User: A histidine sits in a loop of elongation factor Ts, at the site facing this minibinder. How do mutations in the binder change the fit?

Target: MSPKIAAADVKALRERTGAAMMDCKSALSEAGGDMEKAVELLRVKGQASAAKRSGRSTGEGIVSSYVHATGKIGVLVEVQCETDFVARNDDFRAFASEVALHVAAAAPRYVAAADVPAGEEASERAVFERKAAEEGKPENVRERIVEGQIAKWRKEIALLEQEHVNADKHGGKTIEELRQEASAKTGENIRIARFARFEVGADG

Starting binder: SIRMLRRRARLAVEAIRTGDEPSFLIEMFKFKMHIKRNPNPRGARLLNRARAAFWAGDKRGAARAVRQLFEELA

The predicted pose of the binder on its target:
Amino acid sequence: MSPKIAAADVKALRERTGAAMMDCKSALSEAGGDMEKAVELLRVKGQASAAKRSGRSTGEGIVSSYVHATGKIGVLVEVQCETDFVARNDDFRAFASEVALHVAAAAPRYVAAADVPAGEEASERAVFERKAAEEGKPENVRERIVEGQIAKWRKEIALLEQEHVNADKHGGKTIEELRQEASAKTGENIRIARFARFEVGADG
Amino acid sequence: SIRMLRRRARLAVEAIRTGDEPSFLIEMFKFKMHIKRNPNPRGARLLNRARAAFWAGDKRGAARAVRQLFEELA
Repeated sequence: MSPKIAAADVKALRERTGAAMMDCKSALSEAGGDMEKAVELLRVKGQASAAKRSGRSTGEGIVSSYVHATGKIGVLVEVQCETDFVARNDDFRAFASEVALHVAAAAPRYVAAADVPAGEEASERAVFERKAAEEGKPENVRERIVEGQIAKWRKEIALLEQEHVNADKHGGKTIEELRQEASAKTGENIRIARFARFEVGADG
Repeated sequence: SIRMLRRRARLAVEAIRTGDEPSFLIEMFKFKMHIKRNPNPRGARLLNRARAAFWAGDKRGAARAVRQLFEELA
């Protein structure tokens, strides 16, 4: 028999995970009231749910903006969803605002690692390969080292792989994890389509 | 560079004074990246103190921690 699920526990789980109230209730019930087990169950379900939605067309959305108080940094981000109803939704708009703020701070170059042009990645790889050779690394070890450096470099430039700059609010979640949470909350596919970032003095 | 660190501290203190959360976060992120490149345990503790004070509404404590952070890193 499942233990009684207190409303306070459901609220706490929702605050921790960002999952829908009914999903939080179900997860706590399945976990026998164990908060940590419920968190893991929701993480797995949220990932699966977002994956099922990721192929859906996104024809609606908003442009979110951020202009730093100094006037020296400006950002526009296009965040898409499936319907105008979700485009007006507070959770959707809050996600878009968090993305714009993060882009302003972290200065990613691409939305996803897959968006990196093949020529740019090849050039970066060549630099890492030359560095490994100059350091005298054995050839079979070089390949593993270079792949590790490429993976680290992708995380430095790809928005979706970056942890949100407000770790106190978001607990170290990546932008991709926040997108999955917003998708779970709204029931729609959510896509960060593109962004533009300007910083005074940066485009020399 | 000491000039860059001073600018970050000044911008952070102004953000604290005005309650400008986004500006505060941006400057704290830049300090965090500096400490990541130049490890400084006391600097890291002062950074965390500034953030904690800011979220607690303790503007004086946050500003003091930011100034101490600048002094530690400069």

Model: Every effect described here rests on a model's assessment of a predicted interface, so structures and outcomes alike are computed, not measured.

User: The first round is L to V at position 11, in the binder's first helix, where leucine only grazes target T70. What happens?

Model: It outperforms the start in silico and becomes the current lead. Valine settles against T70, perhaps because its compact shape suits that loop. Binder P22 loses contact with target L101, and binder S23 loses its hydrogen bond to the target histidine, H68.

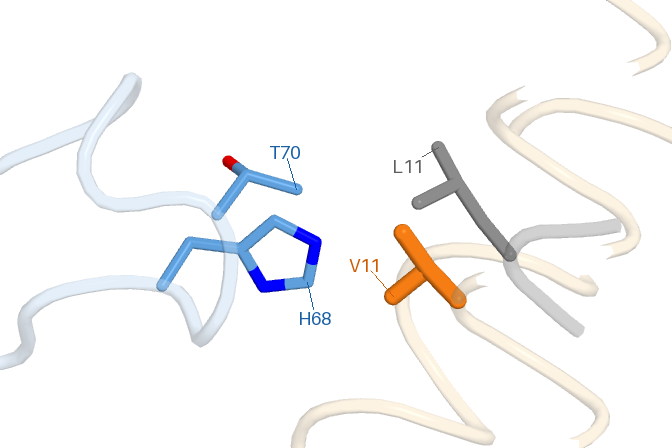
L to V at position 11, with the old side chain gray, the new one orange, and target H68 and T70 blue. Throughout, dashed lines are the polar contacts of just the one model drawn; the description keeps to bonds found in a majority of the models.

User: What about P to I at position 22, in the second helix? Proline rests on target Y66.

Model: That ranks far worse than the current lead. Isoleucine touches both Y66 and L101 on the target, so the contacts don't explain the drop.

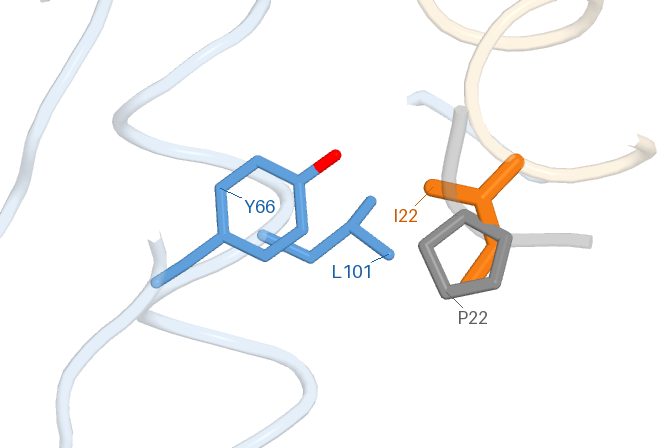
P to I at position 22, beside target Y66 and L101.

User: And L to F at position 25, where leucine lies against target N166?

Model: Binding is predicted to be much weaker. Phenylalanine reaches target V165 as well as N166, but its rigid ring may be too bulky beside this loop.

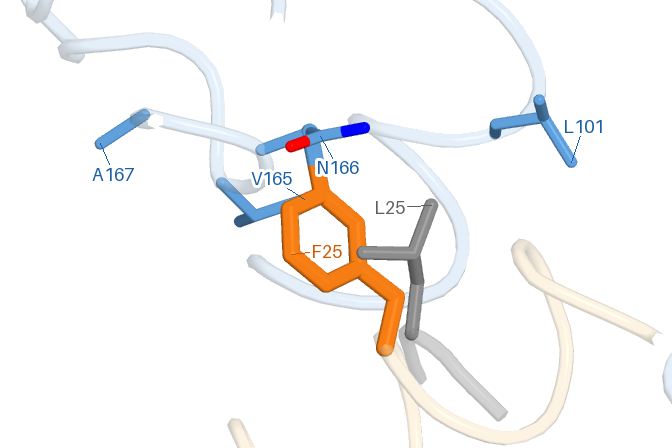
L to F at position 25, with target L101, V165, N166 and A167.

User: Next is I to F at position 26. Isoleucine contacts target Y66, H68, L101 and A105.

Model: This variant is predicted to bind far more tightly and becomes the current lead. The ring sits among target H68, I73, A104 and A105, probably filling a largely nonpolar hollow more completely. Binder P22 and L25 gain contact with target L101, and binder K30 hydrogen-bonds to the backbone of target A105, while binder V11 leaves target T70.

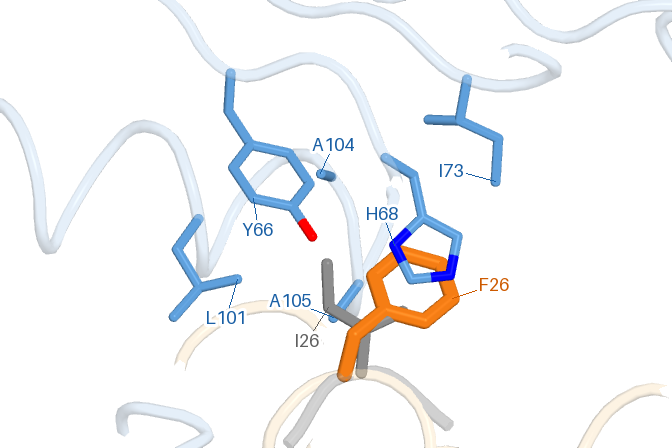
I to F at position 26, among target Y66, H68, I73, L101, A104 and A105.

User: How does F to Y at position 29 fare? Phenylalanine covers target A105, A106 and V165.

Model: It ranks about the same, so F29 stays. Tyrosine keeps those contacts, suggesting that the ring does the work and the hydroxyl adds little.

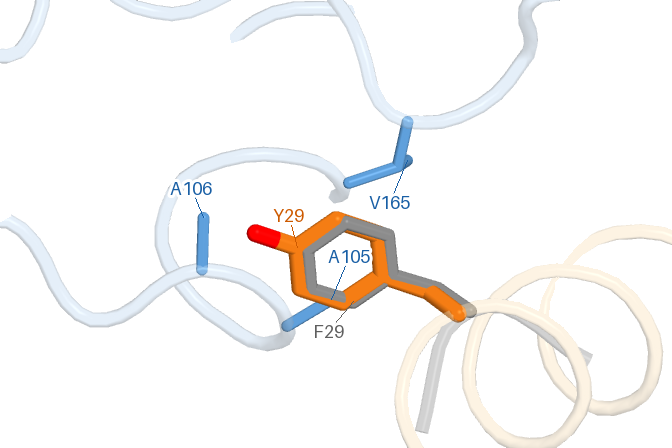
F to Y at position 29, against target A105, A106 and V165.

User: This round pairs P to E at position 22 with F to T at position 26. Proline touches target Y66 and L101, and phenylalanine occupies the hollow.

Model: The pair is far less likely to bind, by the model, which cannot place the binder reliably. Threonine may be too small and polar for the hollow, though the two effects cannot be separated.

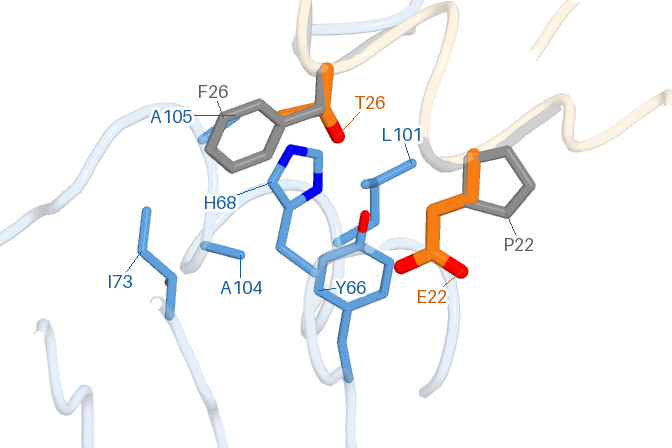
P to E at position 22 and F to T at position 26, overlaid on the earlier pose near target Y66, H68, L101 and A105.

User: What of E to D at position 21 with F to D at position 26? Glutamate skims target N166, and the ring lies by target H68 and I73.

Model: Together they underperform heavily in silico, and no dependable binding arrangement emerges. Burying a carboxylate in place of the ring is a plausible cost, but neither mutation is tested alone.

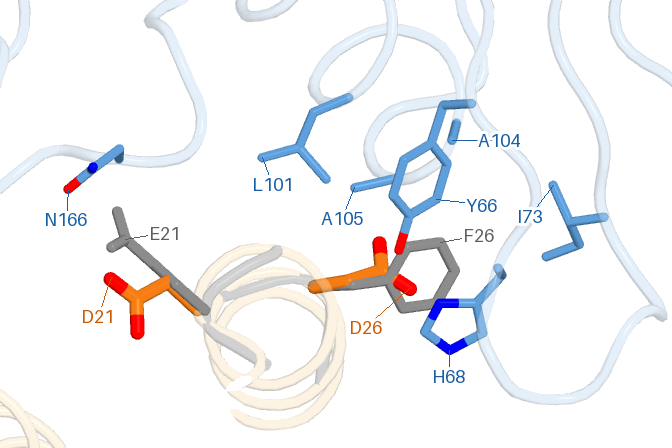
E to D at position 21 and F to D at position 26, overlaid on the earlier pose near target H68, I73, A105 and N166.

User: And F to D at position 29, replacing the ring over target A105, A106 and V165?

Model: It is computed to be strongly unfavorable. Aspartate retains only V165. A short, charged side chain probably cannot cover this nonpolar patch as either aromatic residue does.

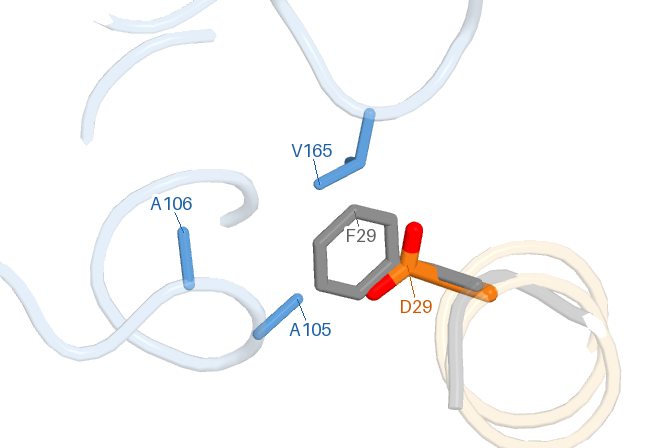
F to D at position 29, with target A105, A106 and V165.

User: Next come E to W at position 27 and K to L at position 30. Glutamate touches and hydrogen-bonds to target H68. Lysine leans on target A105 and bonds to its backbone, though near the like charge of target R197.

Model: The combination ranks far worse, and its placement is uncertain. Losing both hydrogen bonds may outweigh any relief of repulsion, but neither mutation can be singled out.

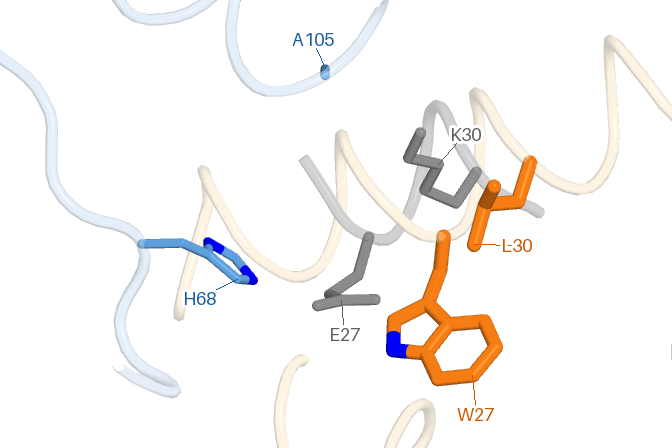
E to W at position 27 and K to L at position 30, near target H68 and A105.

User: How about L to V at position 25 with W to R at position 55, in the third helix? Leucine meets target L101 and N166, while tryptophan touches and hydrogen-bonds to target D168.

Model: Predicted binding is tighter, and both mutations enter the current lead. Valine keeps leucine's partners and adds target V165, while arginine lies against D168 and forms a salt bridge. Compact packing, charge pairing or both could account for the gain.

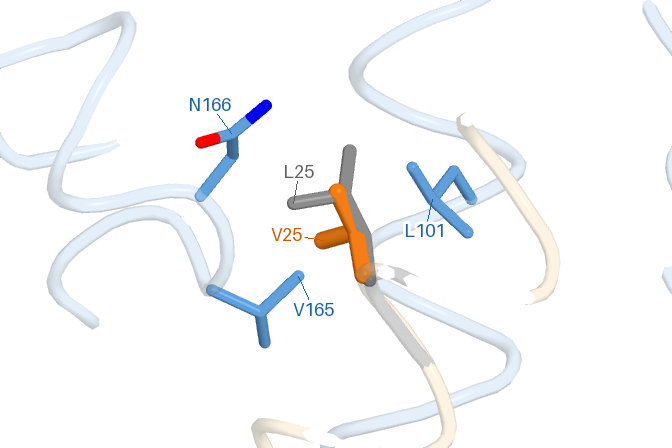
L to V at position 25, with target L101, V165 and N166.

User: Then P to D at position 22 with R to H at position 55? Proline now touches only target L101, and arginine pairs with target D168.

Model: The ranking is essentially unchanged, so neither is kept. Aspartate contacts target Y66 and L101, histidine finds no stable partner, and binder V25 loses L101. The effects might offset each other, or both might be small.

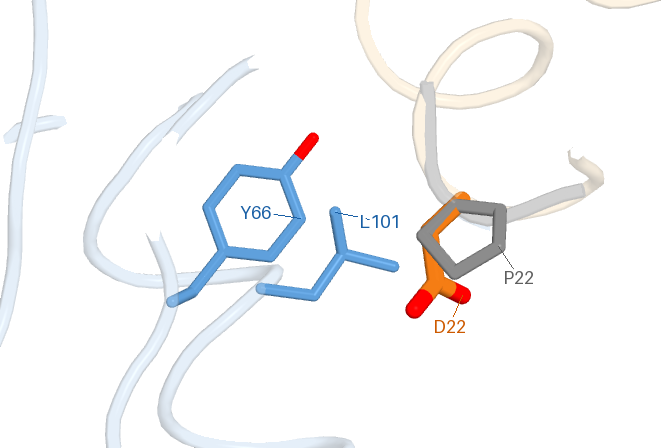
P to D at position 22, beside target Y66 and L101.

User: What does F to Y at position 29 do in this background? The ring still covers target A105, A106 and V165.

Model: Again it is computed to be neutral, and F29 remains. The same contacts persist, consistent with either ring suiting the patch.

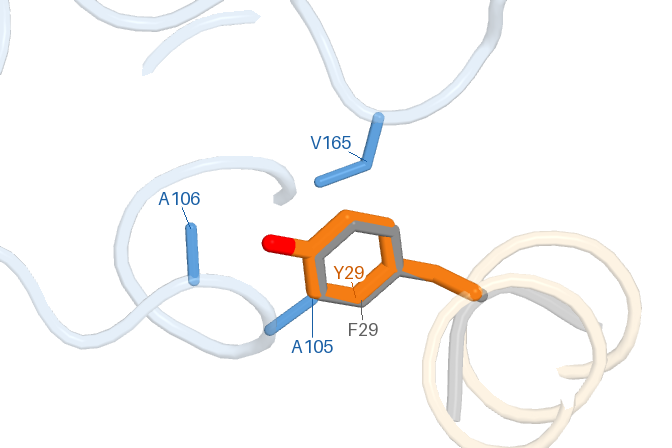
F to Y at position 29, facing target A105, A106 and V165.

User: And E to Q at position 21, where glutamate just brushes target N166?

Model: Predicted binding hardly moves, leaving the current lead in place. Glutamine's contact is equally faint, so the charge seems unimportant.

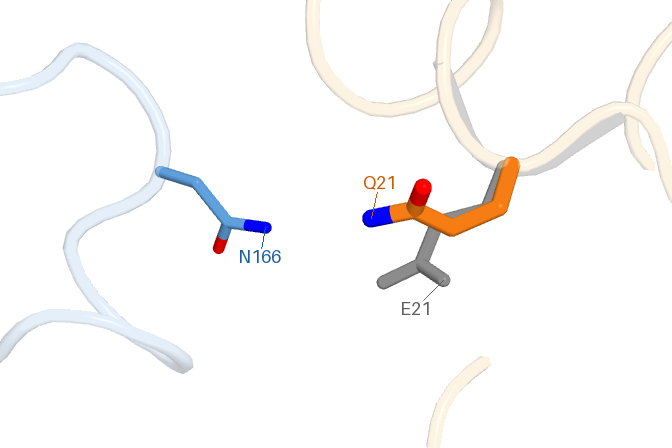
E to Q at position 21, near target N166.

User: What about E to H at position 21, from that same light contact?

Model: It ranks level with the current lead and is not adopted. Histidine makes no lasting target contact, as might be expected at the interface's edge.

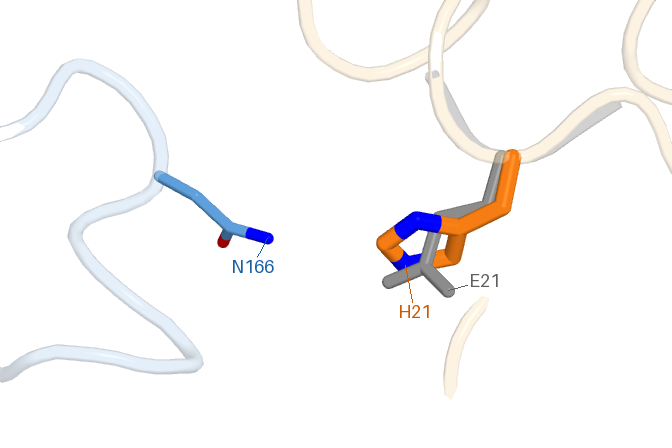
E to H at position 21, near target N166.

User: And F to K at position 26, where the ring meets target H68, I73, A104 and A105?

Model: By the model, this variant is much less likely to bind. Lysine reaches three of those residues but misses A104, and binder K30 stops resting against target A105. A flexible, charged chain is probably a poor substitute for a broad nonpolar ring.

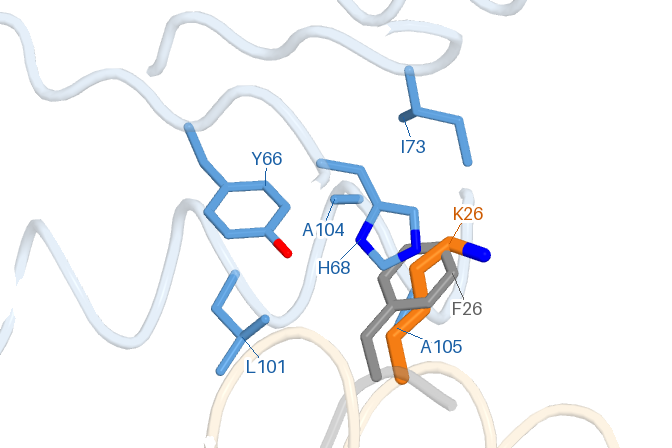
F to K at position 26, among target H68, I73, A104 and A105.

User: Which design is best overall?

Model: The one carrying L to V at position 11, L to V at position 25, I to F at position 26 and W to R at position 55. It ranks far better than the start, with a confidently predicted interface.

Its sequence: SIRMLRRRARVAVEAIRTGDEPSFVFEMFKFKMHIKRNPNPRGARLLNRARAAFRAGDKRGAARAVRQLFEELA

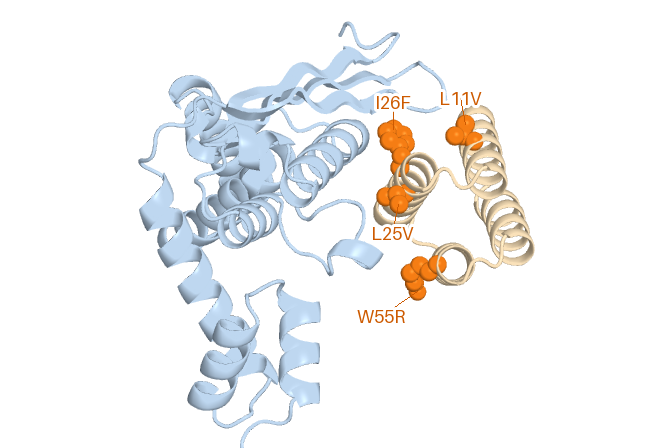
The final complex, with the target pale blue, the binder pale orange, and side chains that differ from the start as orange spheres.

User: So what does this target want from a binder?

Model: The predictions favor a nonpolar core on the binder's second helix: phenylalanine at position 26 against target H68, I73, A104 and A105, and phenylalanine or tyrosine at 29 over target A105, A106 and V165. Position 25 suits an aliphatic residue such as valine.

Around that core, the best design has hydrogen bonds from binder E27 to target H68 and from binder K30 to the target's A105 backbone. Binder R51 and R55 form salt bridges with target D168, though none of these polar contacts is tested alone. Valine is favored over leucine at binder position 11, and position 21 tolerates glutamine or histidine.

The predictions argue against charged or small polar residues at binder position 26, aspartate at 29, phenylalanine at 25, isoleucine at 22, and replacing E27 and K30 together with hydrophobic side chains.